# Substitutions in a minibinder against a DUF5615 domain-containing protein

Target, a DUF5615 domain-containing protein from the Terrabacteria group: MSKLLLHLDADTSIKALHTALVARGHDVTRTPNEWMPEDASDEMQLLKATDNGRCIFTFNIKDFLSLVIQYPQHRGIILAAQNSWNLSDLIQALDRLLSETQAEDWHGQIRWLNQWR

Starting minibinder, 63 residues: SILRSILRGLIRLLRGALEDPSMGRSPKDIIAIITMIIKVITWIIRFIANGGSPDDDDALENQ

Modelled complex:
Amino acid sequence: MSKLLLHLDADTSIKALHTALVARGHDVTRTPNEWMPEDASDEMQLLKATDNGRCIFTFNIKDFLSLVIQYPQHRGIILAAQNSWNLSDLIQALDRLLSETQAEDWHGQIRWLNQWR
Amino acid sequence: SILRSILRGLIRLLRGALEDPSMGRSPKDIIAIITMIIKVITWIIRFIANGGSPDDDDALENQ
């Protein structure tokens, strides 16, 4: 039973979101960092998050759908439509998601954040 | 099979987007999911037509 680790890709890398989730006790990284350059492609973001054992949260639905076919053995992808979410709702839903699920639940899985709204 | 697992996940994603009005359903997102499902189905058909077994597929075939 393993704690779910989260990475915020370039589109979701909101400092206030990261700060709020870390303050709630979650292990969250964001682009850029020591292992993820600011200009990393969506492909590199998925691959490096996977190498770091992390589920990735993205607003970039179309590009990540394409990547799932190429790299089915990822550590999880959380999708949301950016125009449907404000910061407070993002914090609340991701806090629930990270609290209620485990790393094992997310191997190769792609799911809507809305399931935890 | 890998491709069937991907297809199952995409169908689940599509059902979620269609069944729950709170999911932020834009036509663009629905179209993207459907497009990807068609792409996966096409790849499965092409794999079988080339003599492959649906249970023996590799991710994105050996290109």

The site combines a target helix carrying I61, K62, L65, S66, V68 and I69, the following loop at P72, and a strand running from Q109 to W112. At the start, binder helix 1 lies against the strand and reaches P72, while helix 2 mainly covers the target helix. Every target residue named here is numbered 61 or higher, and every binder residue 60 or lower.

All structures and binding effects below are computed predictions, not experimental results. Each variant is built on and compared with the reference, the best design so far.

## A59V

A59V is predicted to be neutral. Binder position 59 lies in a loop, and neither alanine nor valine keeps a contact with the target, so the added bulk apparently goes unused. The starting design remains the reference.

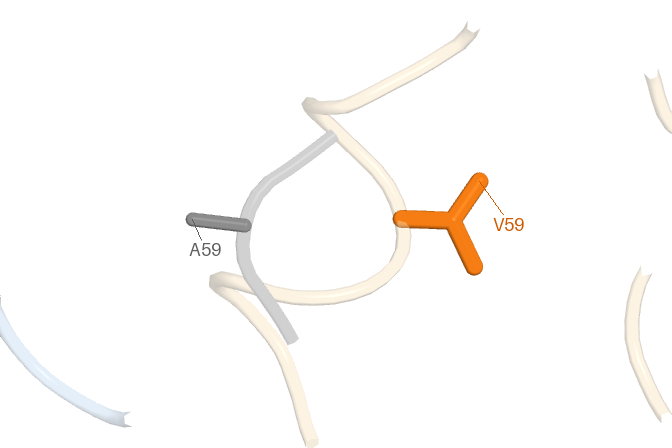
A59V, with the old binder laid onto the new pose and no target residue near enough to draw; close-ups show old side chains gray, new ones orange and target residues blue. Throughout, dashed lines are the polar contacts of just the one model drawn; some don't hold up in repeat predictions, and the text doesn't count them.

## L13M/A17I/A59F

This combination is expected to hurt. In the reference, L13 on helix 1 nestles against target L79, I110, R111 and W112, with a backbone hydrogen bond to W112, and A17 also touches that tryptophan. The variant cannot be placed reliably on the target. A flexible methionine or a branched isoleucine may disturb this patch, though neither effect can be separated from that of the loop phenylalanine.

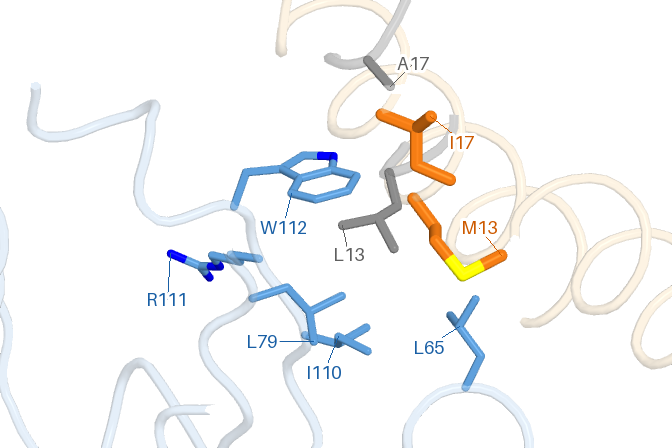
L13M and A17I laid onto the earlier pose, beside target L79 and I110 to W112.

## L10V/L13F/G24Q

L10V/L13F/G24Q is predicted to be deleterious, and its binding mode is uncertain. Beforehand, L10 on helix 1 only grazes target L65, and loop residue G24 brushes A81 and S84. L13 is far more engaged, which makes the rigid phenylalanine ring a plausible but unproven cause.

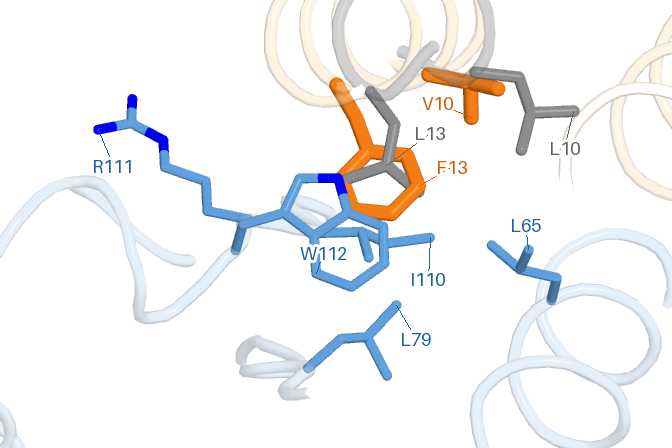
L13F and L10V with target L65, L79 and I110 to W112.

## A17Y/S22L

Together, A17Y and S22L are expected to hurt. Binder A17 rests its methyl group on target W112, whereas loop residue S22 has no lasting contact. Tyrosine may be too large for the space beside the indole, but no dependable pose emerges to confirm this.

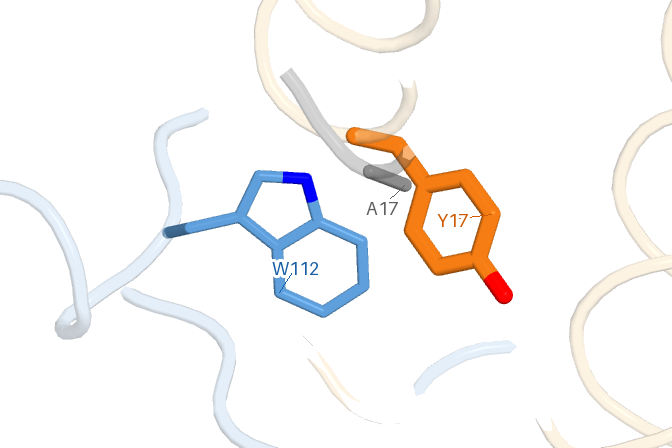
A17Y laid onto the earlier pose, next to target W112.

## R12P/L13A

The predicted effect of R12P/L13A is deleterious, again without a settled pose. Alanine removes most of the side chain that meets the target strand. Binder R12 only skims target Q109, but proline there lacks a backbone NH and could distort helix 1. Either change might suffice.

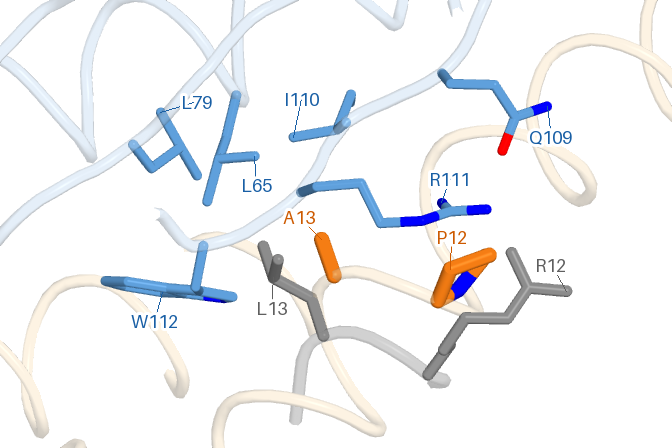
L13A and R12P with target L79 and Q109 to W112.

## A59L

A59L is expected to make no appreciable difference. Like alanine and valine, leucine finds no stable partner on the target from this loop position. The reference keeps A59.

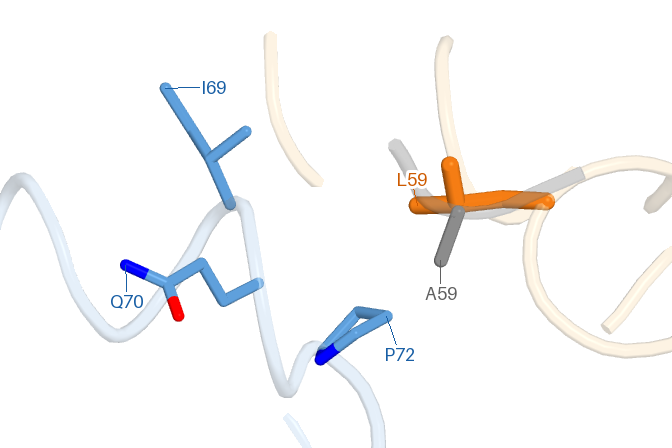
A59L with target I69, Q70 and P72.

## L13F/I33V

This pair is predicted to be deleterious and yields no trustworthy placement. Phenylalanine again replaces the leucine facing the strand, while valine shortens I33, through which helix 2 contacts target W112. Crowding at one position and a gap at the other are both possible.

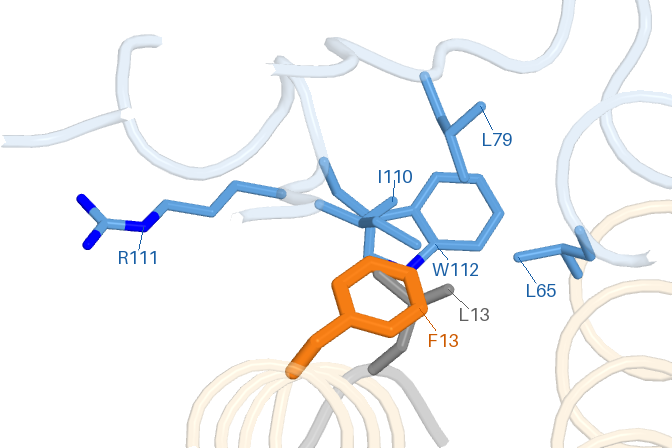
L13F among target L65, L79 and I110 to W112.

## L13Y

On its own, L13Y is expected to hurt. The leucine's contacts with target L79 and I110 to W112 give way to an unresolved binding mode. This variant isolates position 13, and suggests that a large ring with a polar tip fits the patch less well than a compact aliphatic group.

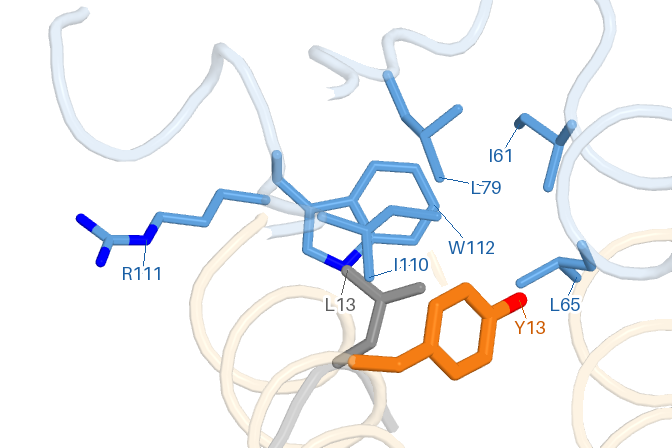
L13Y laid onto the earlier pose, among target I61, L65, L79 and I110 to W112.

## L13Q/I33F

L13Q/I33F is predicted to be deleterious. Both original side chains lean on target W112. Glutamine brings an amide into largely nonpolar packing, and phenylalanine adds bulk nearby, but the pose is too uncertain to tell which matters.

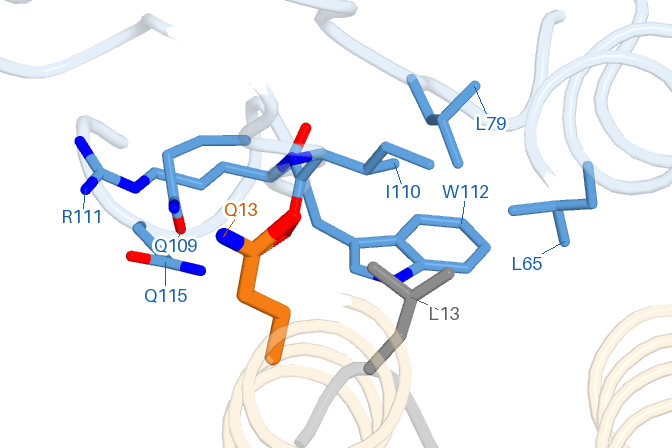
L13Q with target L79, Q109 to W112 and Q115.

## L10E/R12F/M23R

These three substitutions are expected to hurt, and leave the complex poorly defined. Binder loop residue M23 originally lies against target W112 and N114, with L10 near L65 and R12 near Q109. Charges at positions 10 and 23 may be costly to shield from water, and R12F may also contribute. The starting design is still the reference.

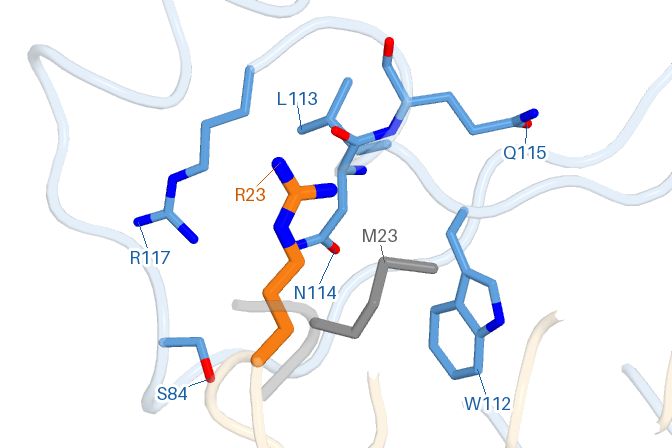
M23R laid onto the earlier pose, near target S84, W112, N114 and R117.

## G16E

G16E is predicted to be strongly beneficial. Glycine at this helix 1 position makes no sustained contact, whereas glutamate forms a salt bridge with target R111 and lies against W112 and Q115. Complementary charge and added packing probably explain the gain, perhaps aided by glutamate's greater helix propensity. Binder M36 loses its contact with target S66. The G16E variant becomes the reference.

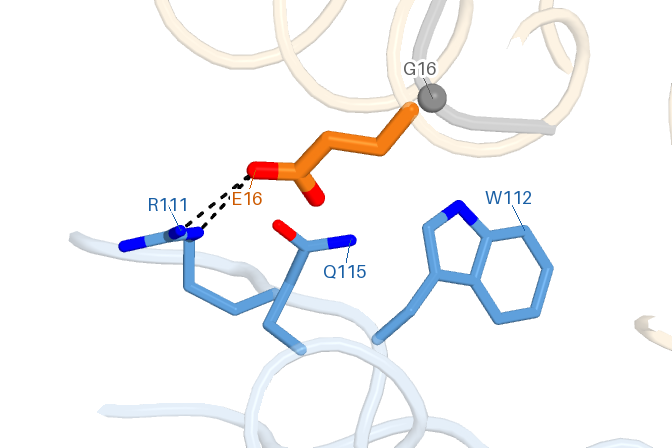
G16E with target R111, W112 and Q115.

## I6F/M36Y

I6F/M36Y is expected to hurt badly and is not kept. On helix 1, position 6 trades target P72 for V68 and I69. On helix 2, tyrosine retains methionine's contacts with L65 and I69 and adds S66. Elsewhere, binder I2 gains Q73 and E16 loses W112. The rings may shift the binder unfavorably, but these contacts do not readily explain so large a penalty.

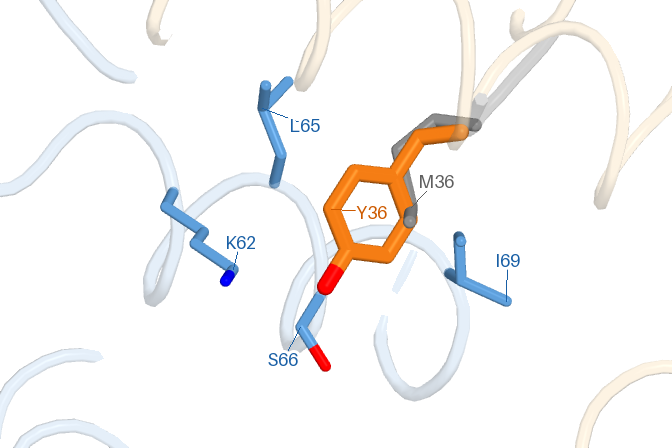
M36Y with target K62, L65, S66 and I69.

## M23Q/R25V/L60Y

This set of loop substitutions is expected to help. Q23 preserves methionine's contacts with target W112 and N114 and the backbone hydrogen bond to S84. V25 reaches W112, where arginine had no regular partner. Y60 stays against P72 and exchanges leucine's packing with I69 for a hydrogen bond to that residue's backbone. Either new interaction could contribute, and no substitution is tested alone. All three join G16E in the reference.

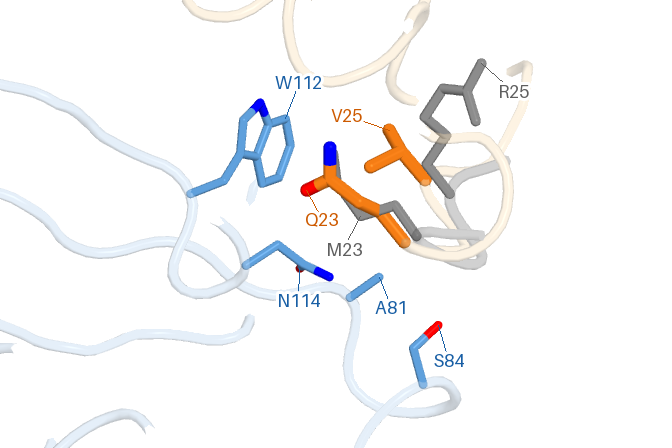
M23Q and R25V with target A81, S84, W112 and N114.

## I2W/R12W/Y60I

A strongly deleterious effect is predicted for I2W/R12W/Y60I. W2 touches target P72 just as isoleucine does. W12 stays against R111 and removes a close pairing of positive charges, but gives up arginine's hydrogen bond to Q109. I60 loses both tyrosine contacts, and the salt bridge from binder E16 to R111 disappears. These losses plausibly outweigh a new contact between binder I6 and V68. The reference is unchanged.

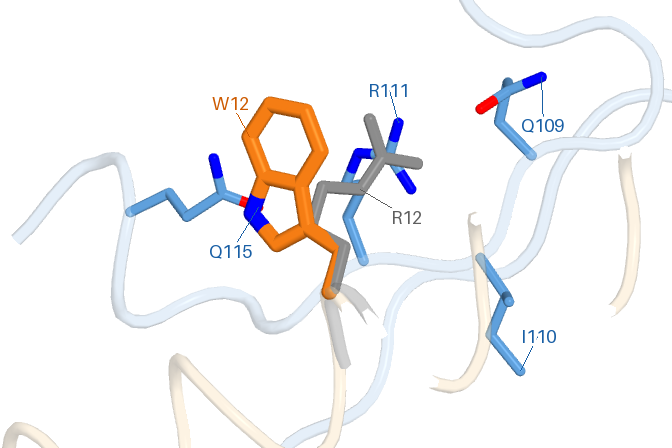
R12W with target Q109, I110, R111 and Q115.

## E16D/D29G

E16D/D29G is expected to hurt and is not carried forward. Aspartate keeps the salt bridge with target R111 but, being one methylene shorter, no longer touches W112 or Q115. Glycine removes the contact of D29 with target I61 and may loosen helix 2, although binder M36 gains L65. Reach may therefore matter alongside charge at position 16, with D29G an alternative explanation.

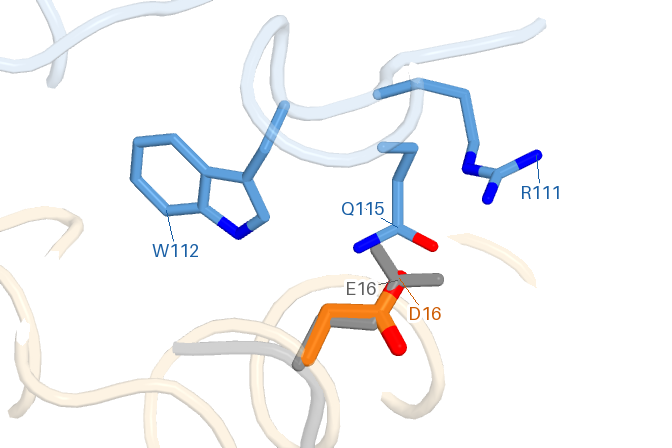
E16D with target R111, W112 and Q115.

## G9Q/W43L

G9Q/W43L is predicted to be beneficial. Where glycine offers no persistent contact, Q9 on helix 1 hydrogen-bonds to the backbone of target G108 and I110 and rests against Q109. An amide suits exposed backbone because it can both donate and accept hydrogen bonds. On helix 2, L43 maintains tryptophan's contact with I69 using less bulk.

The surrounding interface adjusts: binder I6 moves from P72 to V68, A32 gains K62 and M36 gains L65, while R12 loses its bond to Q109 and L13 leaves L79. The glutamine bonds are an attractive explanation, but W43L may share in the gain. Both substitutions are kept.

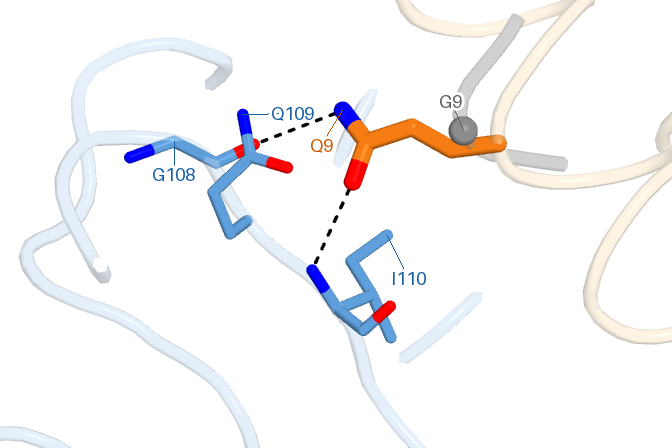
G9Q with target G108, Q109 and I110.

## The final design and what the target favors

The best design carries G9Q/G16E/M23Q/R25V/W43L/L60Y. It is predicted to be far better than the start, with a confidently modelled interface.

Final sequence: SILRSILRQLIRLLREALEDPSQGVSPKDIIAIITMIIKVITLIIRFIANGGSPDDDDAYENQ

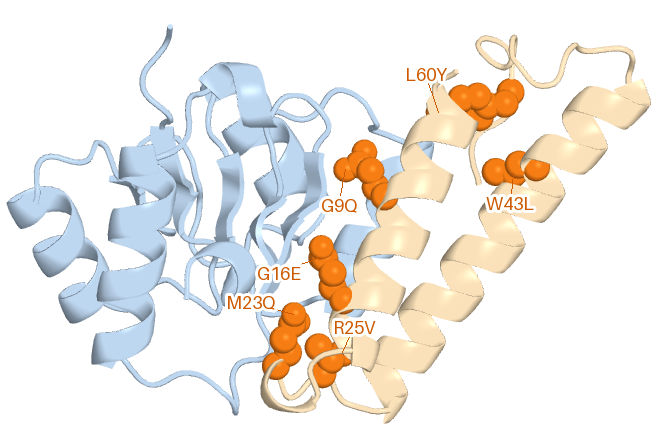
The whole final complex, with the target pale blue, the binder pale orange and side chains that differ from the start as orange spheres.

The predictions favor a binder that surrounds target W112 with modestly sized nonpolar side chains: L13, A17, V25 and I33, with Q23 alongside. Glutamate at position 16 is the only substitution predicted to help in isolation. It pairs with target R111 when introduced, although only its W112 contact is evident in the final model, so its length may count as well as its charge.

Along the target helix, the favored surface is mostly aliphatic, with binder I6, L10, M36, V40 and L43 covering L65, V68 and I69. Polar groups that reach target backbone, Q9 at G108 and I110 and Y60 at I69, both accompany predicted gains. Position 59 appears indifferent to alanine, valine or leucine.

The predictions argue against replacing L13, since every variant that does so fares worse. With less certainty, because these changes come in combinations, they also disfavor bulk at 17, aromatic rings at 6, 12 and 36, new proline or glycine within the helices, and shortening E16.